Engineering a nanobody against a Sel1-repeat protein

The target is a Sel1-repeat containing protein from Chondrus crispus: MAKGNSGNATCYLAMTLRDGAEGVERNAVRAVELFEMDIKARKQSRSMVCLGNMMRDGADGVARDTDRAIQLYEMAVEEDNNAEAVA

The starting nanobody, numbered sequentially rather than by an antibody scheme, is: QVQLQESGGGLVQAGDSLRLSCTTSGSTFSSYAMGWFRQAPGEEREFGASISRRGRTNYADSVKGRFTISRDNAKNTVYLQMNSLKAEDTAVYYCAAADLPITRRYEDADYWGQGTQVTVSS

This is the structural model for those sequences.
Amino acid sequence: MAKGNSGNATCYLAMTLRDGAEGVERNAVRAVELFEMDIKARKQSRSMVCLGNMMRDGADGVARDTDRAIQLYEMAVEEDNNAEAVA
Amino acid sequence: QVQLQESGGGLVQAGDSLRLSCTTSGSTFSSYAMGWFRQAPGEEREFGASISRRGRTNYADSVKGRFTISRDNAKNTVYLQMNSLKAEDTAVYYCAAADLPITRRYEDADYWGQGTQVTVSS
């Protein structure tokens, strides 16, 4: 029951709620929360980009915030670069 | 857990300058976005300024051009230089930190200091 396993699924749940699916009502507010949780737990660059896109565009219940989007994209770039540079 | 401690508040006259400091006791200051919010009596806590871990700054319109946020990662300290102070700048000023960007909302912040009072008399 390692907590890392729940982190792996968090990004996929967030994307499913962001987009909606058969039997799954779209919920942008919850998707944002899940992306934020995933970033904090795993520093996942995909979740940073996905959250950044949501901040760039806005969504129902999620106000547009382009400054935040840019900073999330910068974090994603840093995370990808740091992983490669340290290795 | 990160702990934040503000200092540098006080009573000044309109037109004066004041510099606030906020030090962290956590292990990873350089990984946090840092910010300053303020709260006047009977009002909601409002965004003042923020600085990303790479130094990108954001300012509320009410303070832009007068306030400057900066950080010194070697000292685990974020600063707010407040120039041309006005009576309406009177508030408790709170240092904030977050794993994610702080750009506008107090909900962006994960950790808060206890606050330091700034009073600007005319």

All structures and binding outcomes here are computed predictions, and none has been measured experimentally.

Trial 1 makes the substitution D99T in the nanobody's CDR3, and predicted binding is essentially unchanged. Asp99 rests against target Lys40, whereas threonine only grazes that lysine and target Met75. The negative charge seems dispensable here. The starting design remains the baseline, the best design so far.

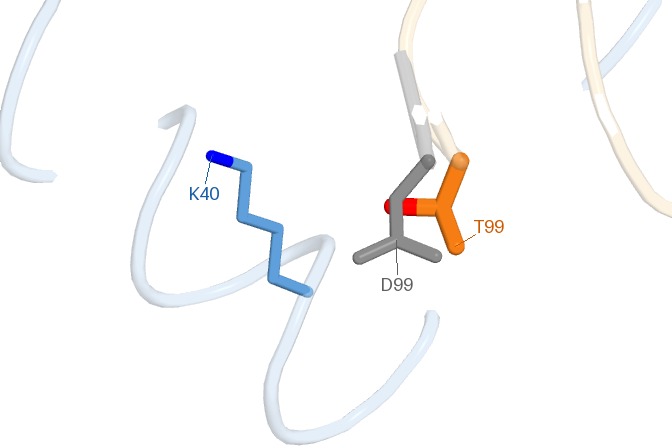
D99T beside target Lys40, with the old side chain in gray, the new one in orange and the target in blue. In every panel, a dashed line is a polar contact in that particular model; some don't hold up in repeat predictions, and the text doesn't count them.

Trial 2 introduces N58R in CDR2, and predicted affinity decreases sharply. Asn58 hydrogen bonds to target Asp67 and Gln71, but the arginine variant cannot be placed reliably on the target. Although arginine could in principle pair with the aspartate, its long side chain may not fit there.

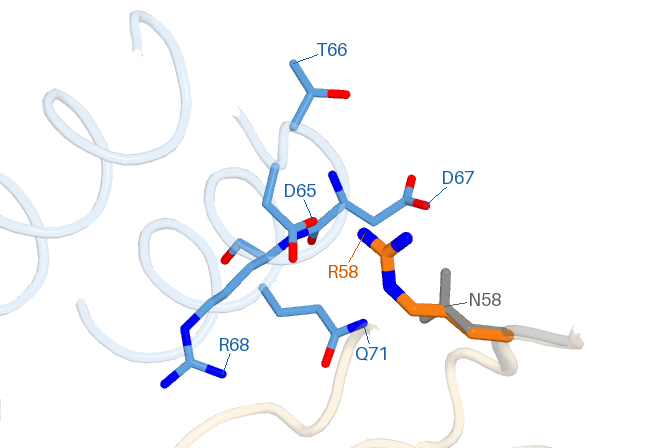
N58R overlaid on the baseline pose, near target Asp65, Asp67, Arg68 and Gln71.

Trial 3, N58L/D99T, improves predicted binding. Leu58 gives up the asparagine's hydrogen bonds but still lies against target Asp67, and Thr99 keeps contact with target Lys40. Since D99T alone made little difference, leucine is the likelier source of the gain, perhaps because a snug fit matters more here than hydrogen bonding. Both substitutions enter the baseline.

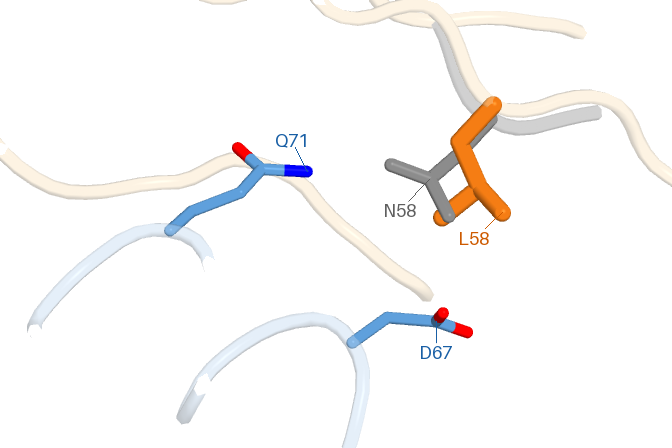
N58L with target Asp67 and Gln71.

Trial 4 combines R53K/R54I/T103A and is predicted to weaken binding greatly. In the baseline, binder Arg53 forms a salt bridge with target Glu78, which binder Arg54 also touches. In CDR3, Thr103 hydrogen bonds to target Asp65, a bond alanine's side chain cannot make. The variant has no dependable binding mode, and the loss cannot be assigned to any one substitution.

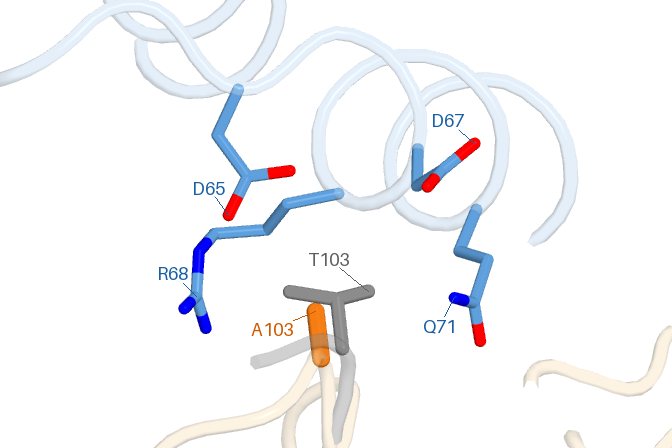
T103A among target Asp65, Asp67, Arg68 and Gln71.

Trial 5 makes R53F in CDR2, and predicted affinity increases. The salt bridge to target Glu78 gives way to an aromatic ring lying against target Glu74, Met75 and Glu78. Methionine and the aliphatic stems of the glutamates plausibly offer a nonpolar patch. The gain comes even though binder Arg56 loses its packing against target Glu74, and binder Arg104 its salt bridge to target Asp67. Phe53 is carried forward.

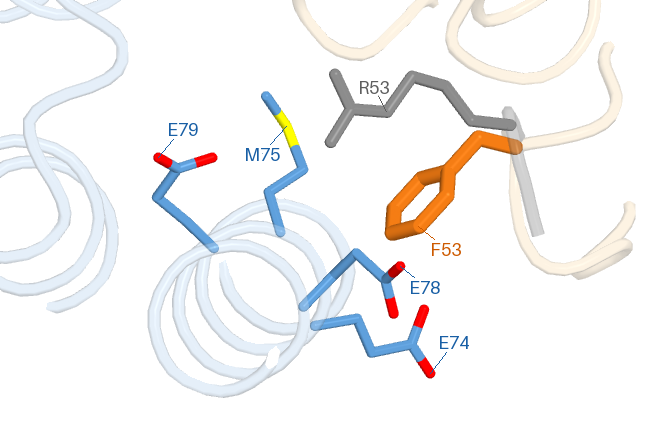
R53F with target Glu74, Met75, Glu78 and Glu79.

In trial 6, A33T/R104E/D110E, predicted binding is much reduced. Thr33 in CDR1 brushes target Gln71, where alanine had no lasting contact. In CDR3, Glu104 loses the arginine's salt bridge to target Asp65, and Glu110 touches target Lys40 without the salt bridge that aspartate made. The lost charge pairs are a plausible cause, although this trial cannot separate their effects.

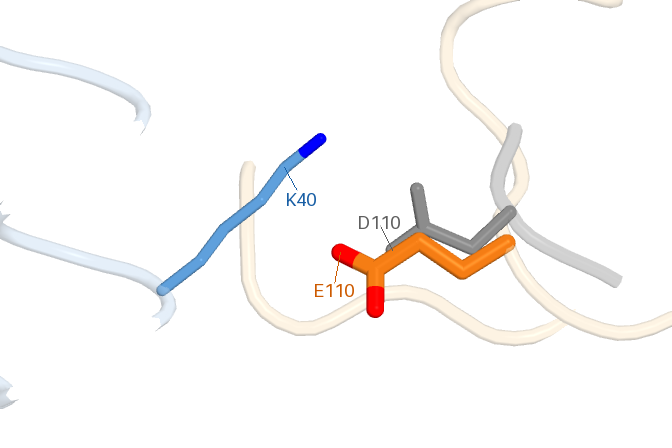
D110E beside target Lys40.

Trial 7 tests L58Y/L100Q/D110Y, and predicted affinity falls steeply, leaving no trustworthy model of the complex. Binder Leu100 had lain against target Glu36, Ile39 and Lys40, a surface that may suit polar glutamine less well. The tyrosines also add bulk beside target Asp67 and remove the charge that paired with target Lys40. Any of these changes could contribute.

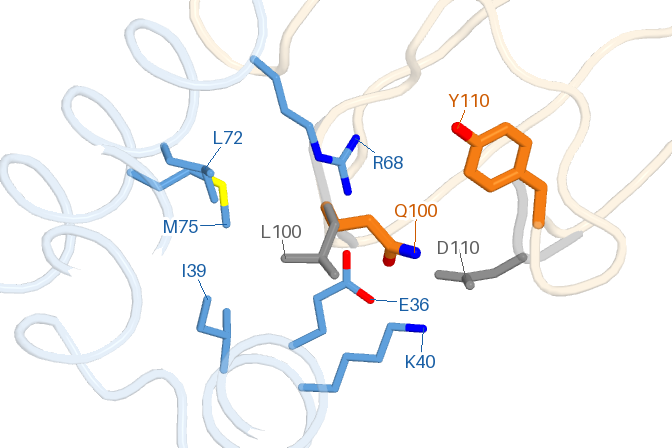
L100Q and D110Y overlaid on the baseline pose, near target Glu36, Ile39 and Lys40.

Trial 8, L58Y/T103R/D110E, is predicted to weaken binding severely. Binder Thr103 had bonded to target Asp65 while fitting against target Asp67 and Arg68. An arginine there could crowd the site or be repelled by Arg68, and binder Tyr58 adds bulk nearby. With no reliable placement of the variant, these explanations remain conjecture.

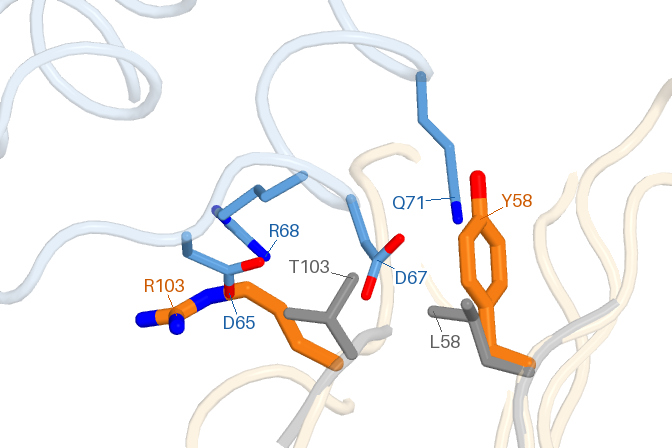
T103R and L58Y superimposed on the baseline pose, with target Asp65, Asp67, Arg68 and Gln71.

Trial 9 makes A33T/D110E and leaves predicted binding about the same. Thr33 skims target Gln71, Glu110 trades the salt bridge with target Lys40 for a glancing contact, and binder Arg104 gains a hydrogen bond to the backbone of target Arg64. The pair is tolerated but not retained. Its tolerance implicates the additional R104E in the loss seen in trial 6.

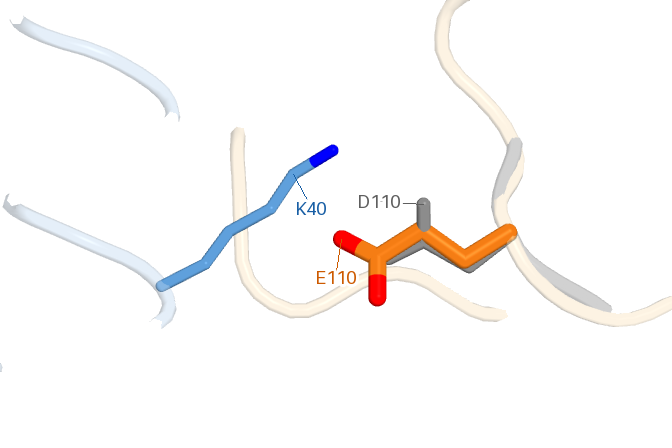
D110E and the target's Lys40.

Trial 10 takes R104E alone, and predicted affinity decreases. Arg104 forms a salt bridge with target Asp65, whereas glutamate finds no stable partner, as might be expected of an acid near an acidic patch. The loss is smaller than in trial 6, so A33T/D110E appears to carry a cost once the arginine is gone.

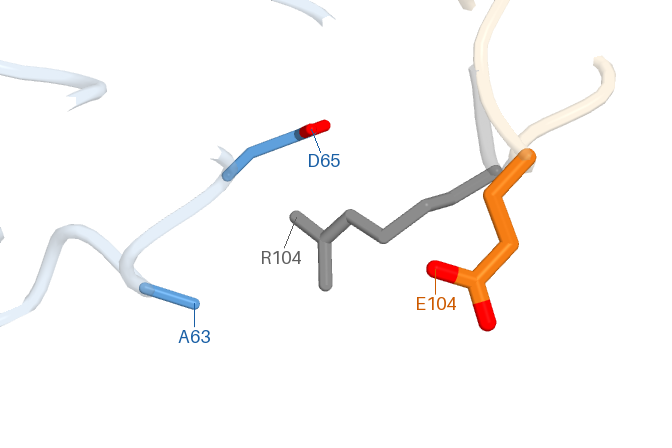
R104E near target Ala63 and Asp65.

With F53R/L58N/R104E in trial 11, predicted binding is greatly reduced, and no convincing complex emerges. The variant gives up the ring against target Met75, the leucine against target Asp67 and the arginine paired with target Asp65. The outcome is consistent with undoing earlier gains while adding an unfavorable charge reversal.

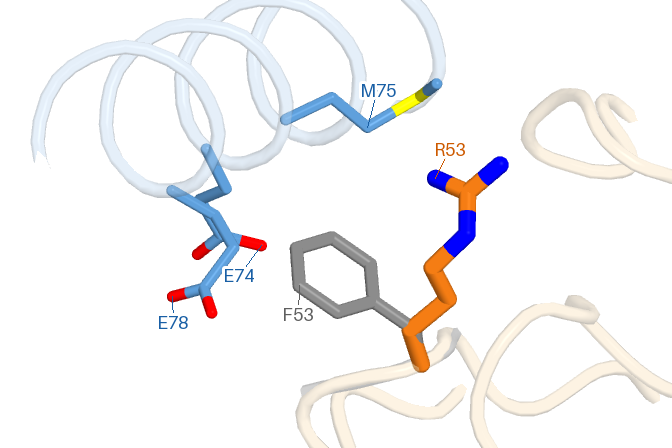
F53R overlaid on the baseline pose, with target Glu74, Met75 and Glu78.

Trial 12 pairs R104E/D110E and is predicted to weaken binding. Glu110 preserves the salt bridge to target Lys40 in this model, but Glu104 sits close to target Asp65. An attraction has become a likely repulsion, and the result resembles that of R104E alone.

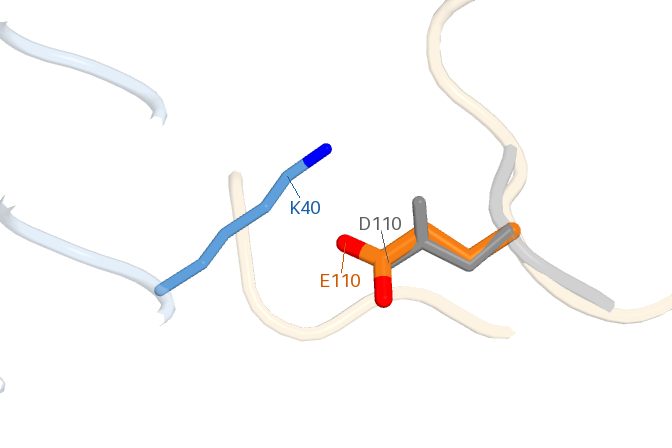
D110E next to target Lys40.

Trial 13 tests R104E/E107R/D110E, and predicted affinity increases. Only E107R distinguishes it from trial 12, so that substitution accounts for the turnaround in this background. Yet neither glutamate nor arginine at binder position 107 makes a persistent target contact, so direct contacts do not explain the gain. Arg107 may offset the negative charge introduced at position 104, or favor a different CDR3 shape.

The loop's contacts do shift. Glu104 has no regular partner, and Glu110 only grazes target Lys40. Binder Thr99, Thr103 and Tyr106 gain packing against target Lys40, Asp65 and Met55, respectively. Target Arg68 loses a backbone hydrogen bond with binder Pro101 and a salt bridge with binder Asp108, while Thr103 leaves target Asp67. All three substitutions join the baseline.

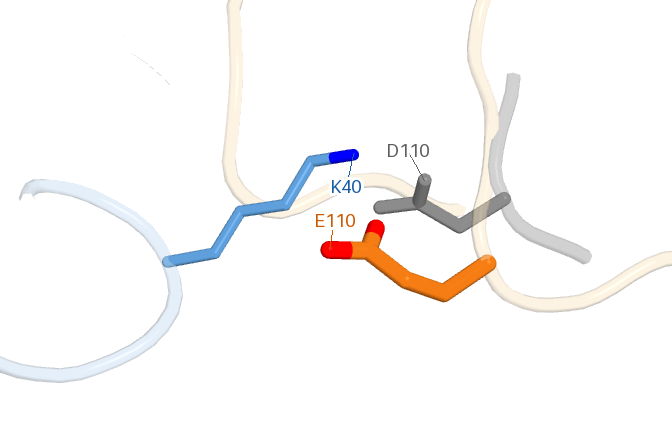
D110E shown with target Lys40.

Trial 14 makes Y106F in CDR3, and predicted binding is reduced. Phenylalanine keeps the ring's contacts with target Met55, Asp65 and Arg68 but loses the hydrogen bond to the backbone of target Ala63. Because the side chains differ only by a hydroxyl, that bond probably contributes to the interface.

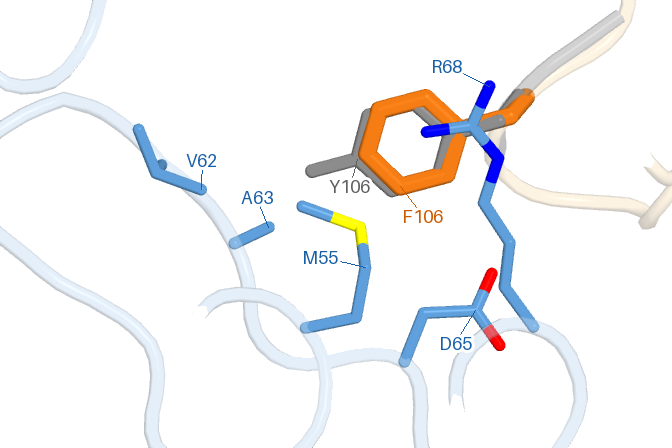
Y106F among target Met55, Ala63, Asp65 and Arg68.

In trial 15, E110R, predicted affinity decreases greatly. Glu110 has only a light contact with target Lys40, and arginine makes no sustained contact at all. Elsewhere, binder Phe53 loses its packing against target Glu74 and Glu78. The small local change hardly explains so large a loss, but a positive charge near the lysine may disturb how the whole nanobody sits.

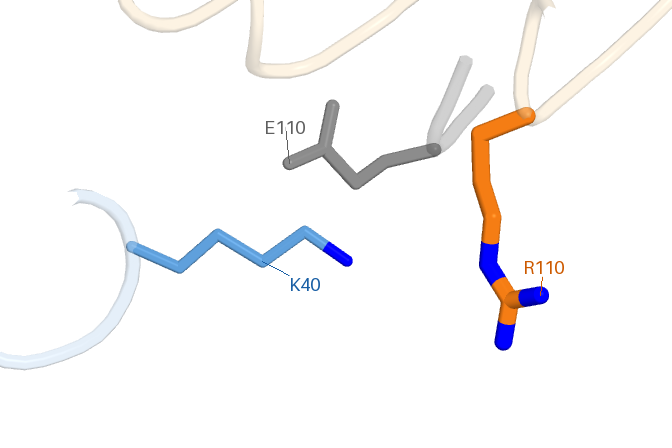
E110R beside target Lys40.

Trial 16 introduces S52W/L58I/R105T and is predicted to weaken binding drastically. In the baseline, binder Ser52, Leu58 and Arg105 rest against target Gln71, Asp67 and Ala63, respectively. Tryptophan may be too large for the serine's place, and the two beta-branched residues may fit their sites poorly. The variant's position on the target is uncertain, and the individual effects are unresolved.

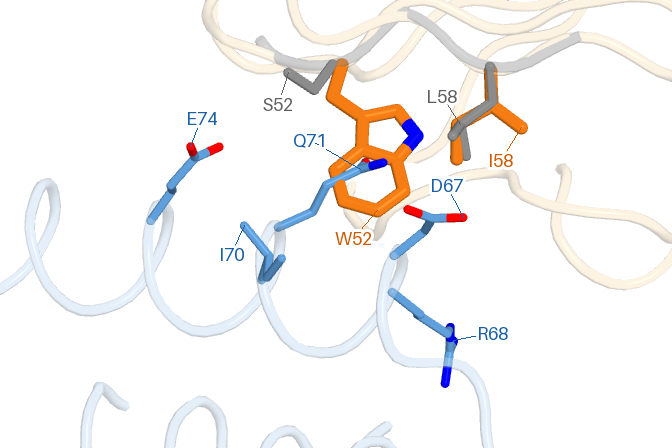
S52W and L58I superimposed on the baseline pose, near target Asp67, Ile70, Gln71 and Glu74.

Trial 17, P101T/R105F/Y106D, reduces predicted binding by a wide margin and yields no credible bound structure. Binder Pro101 had nestled among target Arg68, Gln71, Leu72 and Met75, and its ring probably also restrains CDR3. Asp106 removes an aromatic ring and would bring an acid toward target Asp65, while Phe105 replaces the arginine lying against target Ala63. The damage may well be shared.

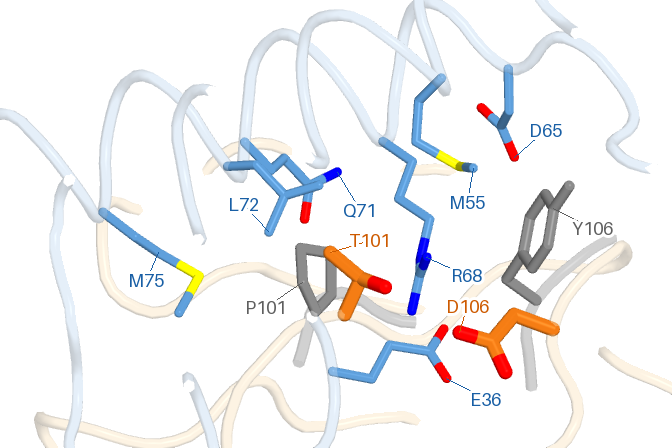
P101T and Y106D overlaid on the baseline pose, with target Met55, Asp65, Arg68, Gln71, Leu72 and Met75.

Trial 18 makes Y106W, and predicted affinity drops sharply. Tryptophan still touches target Met55 and Arg68 but loses both the contact with target Asp65 and the hydrogen bond to the backbone of target Ala63. Binder Thr103 regains contact with target Asp67. The loss exceeds that with phenylalanine, suggesting that the larger ring fits poorly in addition to lacking the hydroxyl.

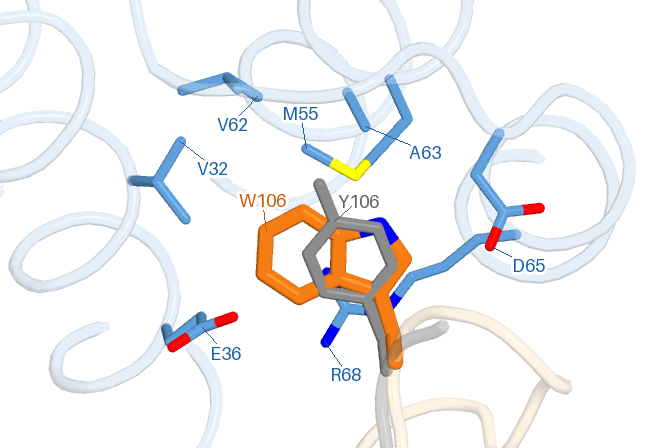
Y106W among target Met55, Val62, Ala63, Asp65 and Arg68.

The best design is that of trial 13, which carries R53F/N58L/D99T/R104E/E107R/D110E and has far better predicted binding than the start: QVQLQESGGGLVQAGDSLRLSCTTSGSTFSSYAMGWFRQAPGEEREFGASISFRGRTLYADSVKGRFTISRDNAKNTVYLQMNSLKAEDTAVYYCAAATLPITERYRDAEYWGQGTQVTVSS

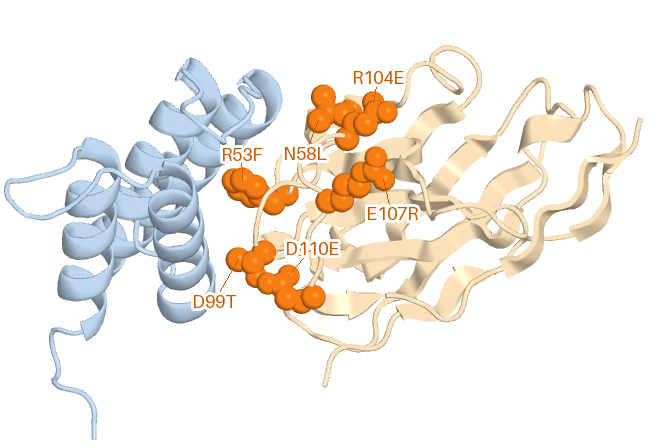
The whole final complex, with the target in pale blue, the binder in pale orange and the side chains that differ from the start as orange spheres.

The predictions favor a binder that grips this target through CDR2 and CDR3, an interface modelled with confidence in the best design. In CDR2, they favor an aromatic ring at position 53 against target Glu74, Met75 and Glu78, and leucine at 58 against target Asp67. Around these, the binder's small Ser52 meets target Gln71, while its Arg54 and Arg56 form salt bridges with target Glu78 and Glu74.

In CDR3, the clearest preference is for tyrosine at 106, whose ring lies against target Met55 and whose hydroxyl reaches the backbone of target Ala63. Binder Leu100 and Pro101 supply nonpolar contacts around target Ile39 and Leu72, and binder Thr103 hydrogen bonds to target Asp65, although these three were only changed alongside other residues. Binder Asp108 pairs with target Lys40, and either aspartate or glutamate can serve at binder position 110. The loop does best with an arginine at 104 or, better in these trials, at 107 alongside Glu104 and Glu110.

The predictions disfavor arginine at binder positions 58 and 110, phenylalanine or tryptophan at 106, and glutamate at 104 without Arg107. Bulky replacements at 52, 58 and 103 also look risky, with the caveat that most of that evidence comes from combined substitutions.